# Fitting a minibinder to a bacterial glycosyltransferase

The site on this bacterial glycosyltransferase poses a mixed chemical problem. Its helices expose leucines and phenylalanines close to arginines, while its loops combine lysines, serines and aromatic rings. A binder has to cover the greasy parts without stranding polar groups away from water.

Target sequence: MAEKRPTPVKPLTIYFYHTRLTRESYEEWKDYKFPGHILYGLPLLEKYGIRSVMHKYKAFPSRLKLMFYATKEILCCKEPYEVLYGTSFRGLELIILLRALGLYRKPIVIWHHTALKTSSRKIRERISRFFYKGIDHMFLFSKKLIKDSLATGKAPEEKLQLIHWGPDLAFYDHLLQTMPDRKPEGFISTGKENRDVDTMLQAFCATDQQLDLYIAPTNGSVNYQQIIESFCLPDSVRVHYTDGVIPYLLAQKVARKSCVVICCMDFPYTVGLTTLVEAFALGIPVICSRNPNFEMDIDKEEIGITVAYDDVEGWINAIHRIADHPEEAQKMGANARKLAEKRFNLEIFSREIAESLLEISKMSPKKRTFA

Starting minibinder, 66 residues: MSIFSPAGKVLVFFAEVAEAVKENAEDAARDGPLPKGDMTRIDYLFDDIFGPPTPYWKSDDDDFYF

A model of the two together, with the target as the first chain:
């Protein structure tokens, strides 16, 4: 029989650390102008008895300055809280080290977006292993990321937990209600991280299919604009350089398309996952790089087509398959939406996070002392 | 003071950090220009010790879903 008791007399309070302006995004989410999954469960935690103290994010050009700012904000926080929940460890490096030293006493739960890895030098590896003692629990997006992390020996199995990323279905349903006359057509590529623009453009230049590519001119060490300028693009391939994006407006662009393109470089994490789950929520089929770090089998679930990395001919064939078989493409899109409803959505994602935060909050502080 | 006390563990940790910073400075003197585009040498050290917190951290947080 399910638990019938009311929530605890004192609800759990977390410090919610996110690398963006959380309060503004939360208010936009309430108005259906921001997809709630980008807030990593925050909007839905209250229904599980979890209050959130929102970090006051500021951007810095220096990782070191960001770290000192974030550490000061957390240590000087006047509101009481029981758990530090971070959407990444960016900026938390010092507070995590203080936890490992026994100088910060709150449990730390973070998202670890890549697998744990081995440092290049012995002394750096020792510091790294000490750093991980300061993290009480880690969420990861796939079994493969957990397996690869366990292989390093830097965290015990009980600290690593798979949670499936999932879209805010209500946000996308509200969006689609504002677009009753849409007639999906053409291909779209969005996203910023680790896109394989060279392979993508070679493939689309070899077809007559329409592509709208929304991309920042650069990302990290990659100069997308330089790569794009090396092509003589046909009129069917349109590039839209971005400088910051309003998620609602970009989602409207995606919703008008018949297929989402997720052409990525081979990196050891879930490259393109945010774009992928958006397509699921909108019921739009994908052509996606065959990324072993994803938790879903896109081909087997019949929600799209995967293509090997660097495989221009495979991309050309996938583009033709979608374009030449619109009924098959529509079926794949419907399958994608059903999969999101069943297994990969914000409600399931937030419930699993909330359950873990509640469990971590019950652990004795002595179990987290410096060892 | 024992190296196993809280104060001793802090001293050992800072000695290790000081050695890592020295190694990073020696790498800079040996290797010349930075190997990773717009990254500072401190960013490279952080990435090697802690890993990237997301695959790319600079300026992306305002543009995460793009």

All structures and outcomes here are computed predictions, with no binding measured. Each round mutates the best design so far, which I call the baseline, and is compared with it.

## 1. T54I

In the T54I variant, the predicted interaction with the target is strengthened. Binder T54, in the tail after helix 2, touches target H113. Isoleucine keeps that contact and also reaches target Y269, which binder P55 gives up. The larger, nonpolar side chain probably suits these rings better. Elsewhere, binder D38 gains a backbone hydrogen bond with target G220, and binder M39 meets target S221. T54I is carried forward.

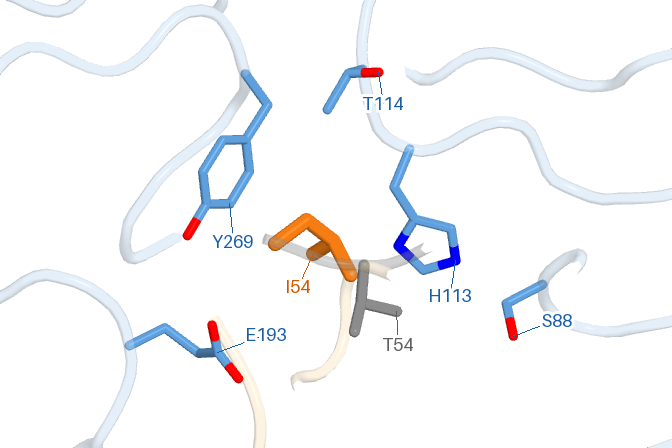
T54I near target H113 and Y269, with the old side chain gray, the new one orange and target residues blue. Here and below, any dashes link polar atoms that lie close in one sampled model; only those that persist from model to model count as bonds in the text.

## 2. F13V

For F13V, the predicted outcome is essentially unchanged affinity. In helix 1, binder F13 lies against target L97 and F130, while valine reaches only F130. The ring appears dispensable here, as do the binder's new D38 and M39 contacts, which also vanish. The baseline keeps F13.

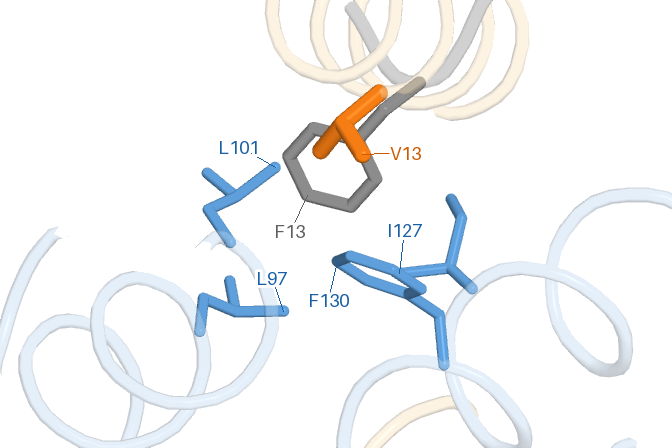
F13V with target L97, L101, I127 and F130.

## 3. D47F

Applied to this binder, D47F is predicted to be detrimental to binding. Binder D47, in helix 2, forms a salt bridge with target R63, whereas phenylalanine rests against target K117. Trading a charge pair for a ring in such basic surroundings plausibly explains the loss. D47 stays.

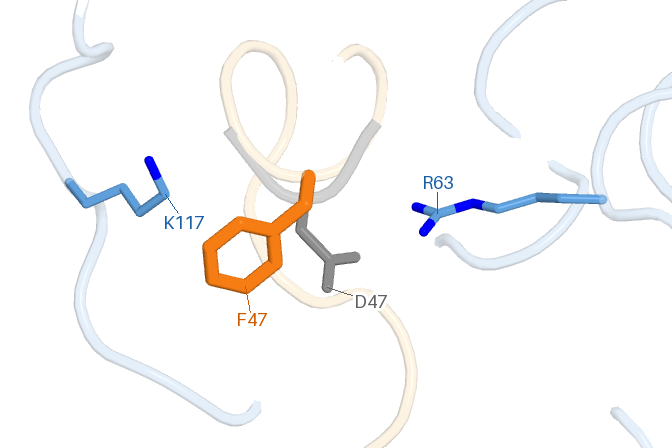
D47F with target R63 and K117.

## 4. E16F, W57S, D60P

Together, E16F, W57S and D60P are expected to leave binding about the same. In helix 1, binder F16 still touches target I123, R126 and I127 but cannot form glutamate's salt bridge to R126. In the tail, W57 covers target P61, S62, R63 and R90, while serine only grazes R90. Binder D60 has no steady partner, and proline meets target Y57 and A59. Gains and losses may cancel, and none of these mutations is kept.

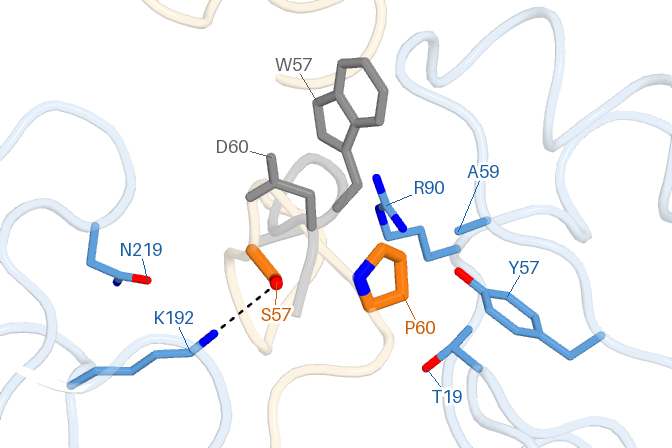
W57S and D60P near target Y57, A59 and R90, with the old binder overlaid on the new pose.

## 5. I54L, Y56F, W57Y

With I54L, Y56F and W57Y in the tail, the modelled interaction is weakened. Binder L54 keeps target Y269 and adds T114, but now meets H113 through a backbone hydrogen bond. Y56F loses backbone hydrogen bonds to target R90 and E193, along with contact at G220. W57Y reduces tryptophan's broad coverage to a backbone hydrogen bond with target R90. Conservative swaps can apparently add up to a poorer fit, though none can be blamed individually. The baseline stands.

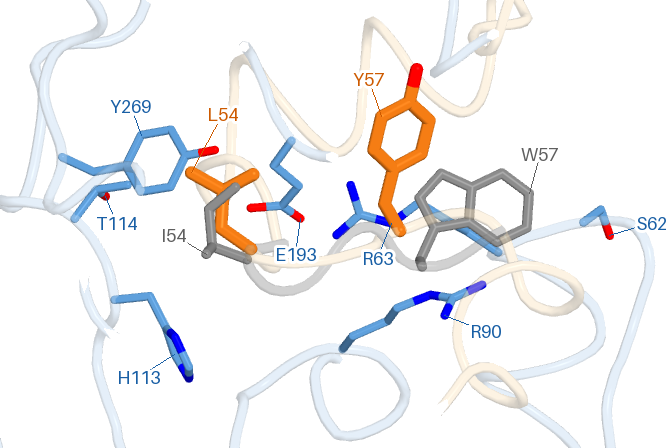
W57Y and I54L with target R63, R90, H113 and Y269.

## 6. F46D, D48F, D63G

For F46D, D48F and D63G, the prediction is a large loss of affinity. In the baseline's helix 2, F46 nestles against target R63, L64, M67 and E93. Binder D48 forms salt bridges with target K117 and R124 and hydrogen bonds with S119 and S120. In the tail, D63 pairs with target K192. The variant cannot be placed reliably, so its contacts are unknown, and it is dropped.

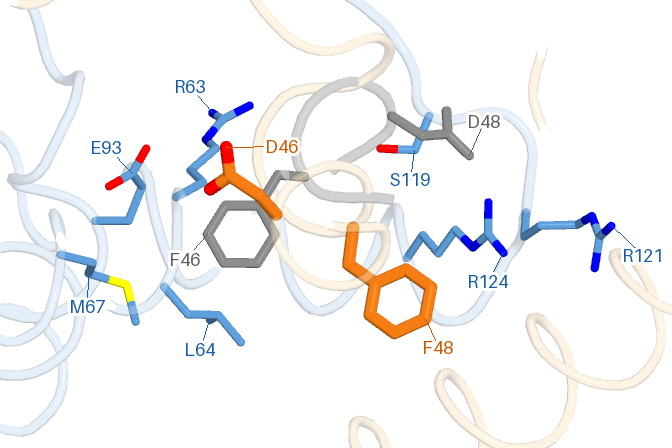
D48F and F46D overlaid on the earlier pose, near target L64, M67, S119 and R124.

## 7. A20G, D38G, F64M

The combination of A20G, D38G and F64M is predicted to harm binding. Binder A20 in helix 1 and F64 in the tail only skim the target, as do their replacements. In the loop between the helices, D38G loses the backbone bond to target G220, but round 2 tolerates that loss. The contacts explain little, although the glycines might make the binder floppier. Nothing is carried forward.

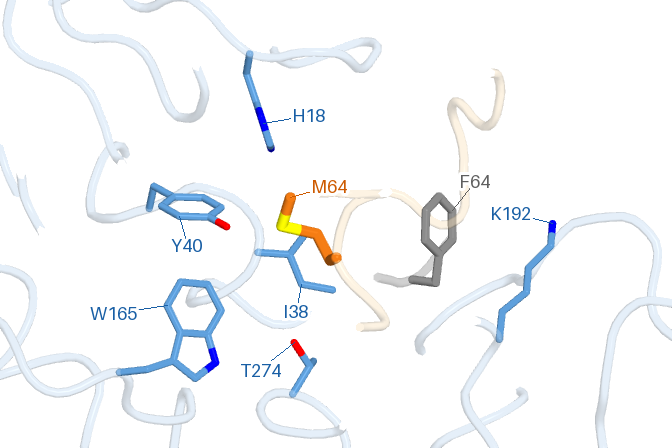
F64M with target H18, I38 and K192.

## 8. D48Y

D48Y is expected to make the design bind far worse. Tyrosine removes the compact carboxylate that pairs with target K117 and R124 beside S119 and S120, and no dependable pose emerges. This time binder D48 is isolated: lost charge, added bulk or both probably disrupt that polar network. D48F might therefore account for round 6 by itself. The aspartate stays.

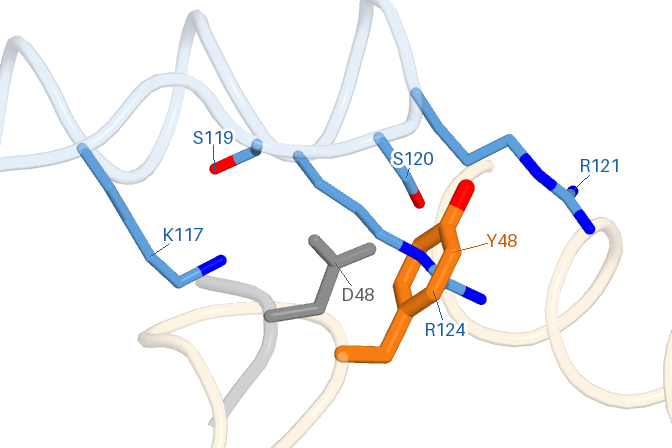
D48Y overlaid on the earlier pose, near target K117, S119, S120 and R124.

## 9. K36P, I42T, Y44K

In the K36P, I42T, Y44K variant, the predicted interaction is greatly strengthened. The local contacts do not explain why. Binder position 36, in the connecting loop, only brushes the target before and after. In helix 2, I42 loses its contact with target L64, Y44 loses a faint one with target S221, and neither replacement finds a steady partner.

Farther away, binder F4 gains target R126 and binder P6 gains target F130 and A371, while binder F13 and E16 shed some contacts. A stiffer loop or a more polar helix surface might let the binder settle differently, but no single mutation can take credit. All three enter the baseline.

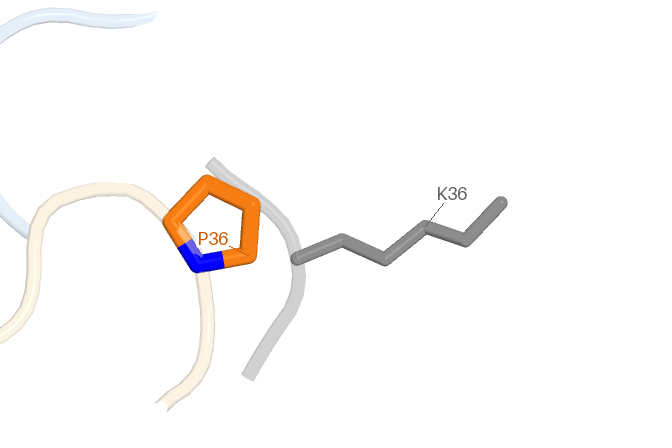
K36P with the old binder overlaid on the new pose and no target residue close enough to draw.

## 10. Y65D

For Y65D, the predicted outcome is a loss of affinity. Near the tail's end, binder Y65 sits against target I38, P247 and T274. Aspartate instead forms a salt bridge with target R195 and hydrogen bonds to T275 and the E193 backbone. The pose shifts, and binder F4 and P6 lose target R126 and F130, respectively. The new polar bonds apparently cannot repay the lost packing. Y65 stays.

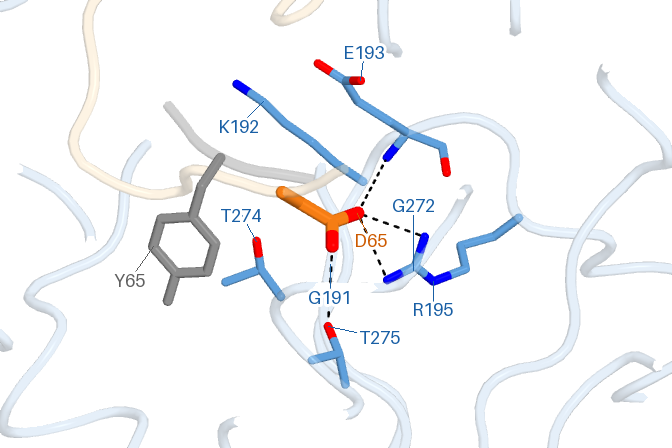
Y65D with target E193, R195, T274 and T275.

## 11. A7M, K58I, Y65W

Applied together, A7M, K58I and Y65W are predicted to be highly detrimental to binding. In helix 1, A7M loses a glancing contact with target L101. In the tail, K58I exchanges a light touch on target P61 for contact with R90. Binder W65 leaves tyrosine's site for target K192, I215, T242 and V245, and the pose shifts again. Tryptophan may be too large for the original spot, though it is not tested alone. The baseline is unchanged.

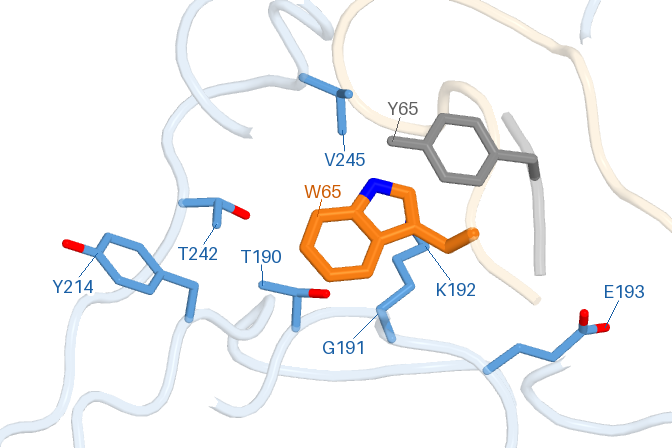
Y65W with target K192, T242 and V245.

## 12. F66T

F66T is expected to make the design bind worse. The binder's terminal F66 contacts target H113, F141 and L273, with a backbone hydrogen bond to T274. Threonine holds none of these, and the pose shifts, costing binder F4 and P6 their contacts. The ring likely anchors the tail, and it is retained.

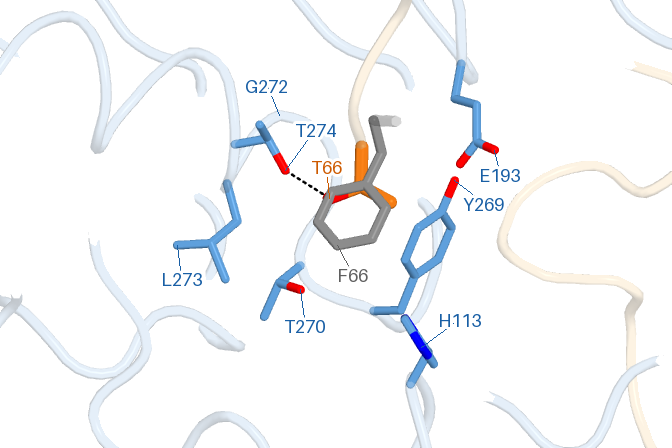
F66T with target H113, L273 and T274.

## 13. E16L, W57Y, F66Y

With E16L, W57Y and F66Y, the computed interaction is weakened. Binder E16 now pairs with target R124, and leucine trades that for contact with target R126 and I127. Binder Y57 keeps target R90 but moves toward A59, F60 and L66 on the target. Binder Y66 leaves target H113, F141 and L273 for R195 and T274, and the pose shifts. The added hydroxyl may suit phenylalanine's niche poorly, but the other mutations could contribute. None is kept.

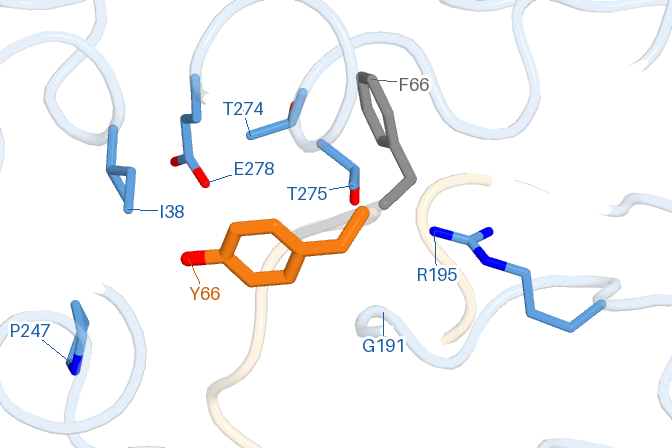
F66Y with target R195, T274 and T275.

## 14. D61S

For D61S, predicted affinity is about the same. In the tail, binder D61 forms a salt bridge with target K192 and a hydrogen bond to the G244 backbone, while serine hardly reaches either. These bonds seem to add little, perhaps because water competes for them. The baseline keeps D61.

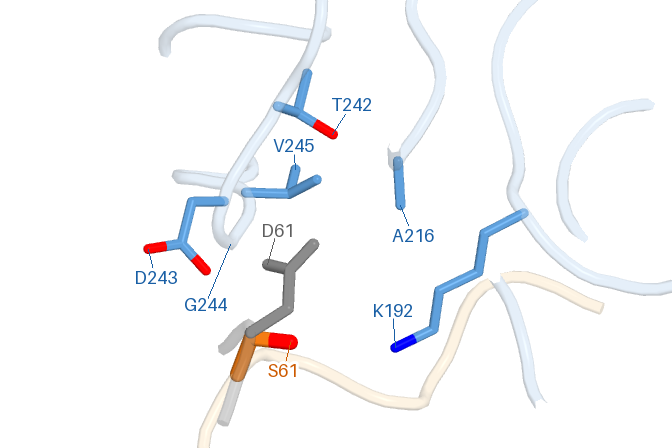
D61S with target K192 and G244.

## What this target wants

The best design is the one from round 9. It carries K36P, I42T, Y44K and T54I and is predicted to bind far better than the start, with a confidently modelled interface.

Final sequence: MSIFSPAGKVLVFFAEVAEAVKENAEDAARDGPLPPGDMTRTDKLFDDIFGPPIPYWKSDDDDFYF

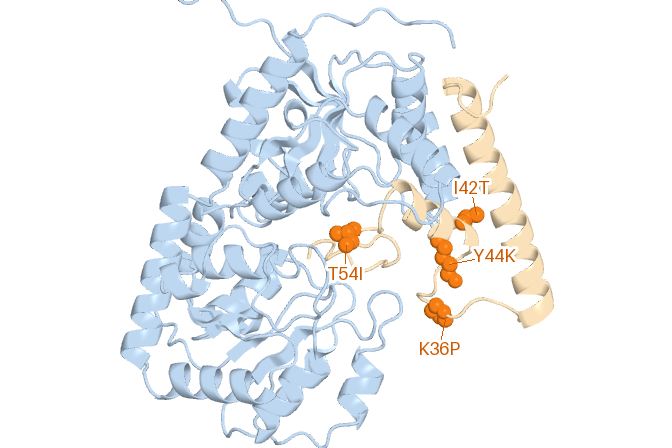
The final complex, with the target pale blue, the binder pale orange and side chains that differ from the start as orange spheres.

The predictions most clearly favor aspartate at binder position 48, facing target S119, S120 and R124. In the tail, they favor isoleucine at 54 against target H113 and Y269, tyrosine at 65 against target I38 and P247, and phenylalanine at 66 against target F141 and L273. They also favor binder P36, T42 and K44 as a set, despite their scant contact with the target.

Binder F46, I49 and F50 supply the hydrophobic face of helix 2, though none is tested alone, and P6, V10, F13 and F14 do the same for helix 1. Valine at binder position 13 and serine at 61 are tolerated in the backgrounds tried.

The predictions argue against aromatic replacements for binder D47 or D48, and against small polar residues at 65 or 66. Even swapping one ring for another at the tail's end deserves caution, since both variants that include such a swap shift the pose and lose predicted affinity.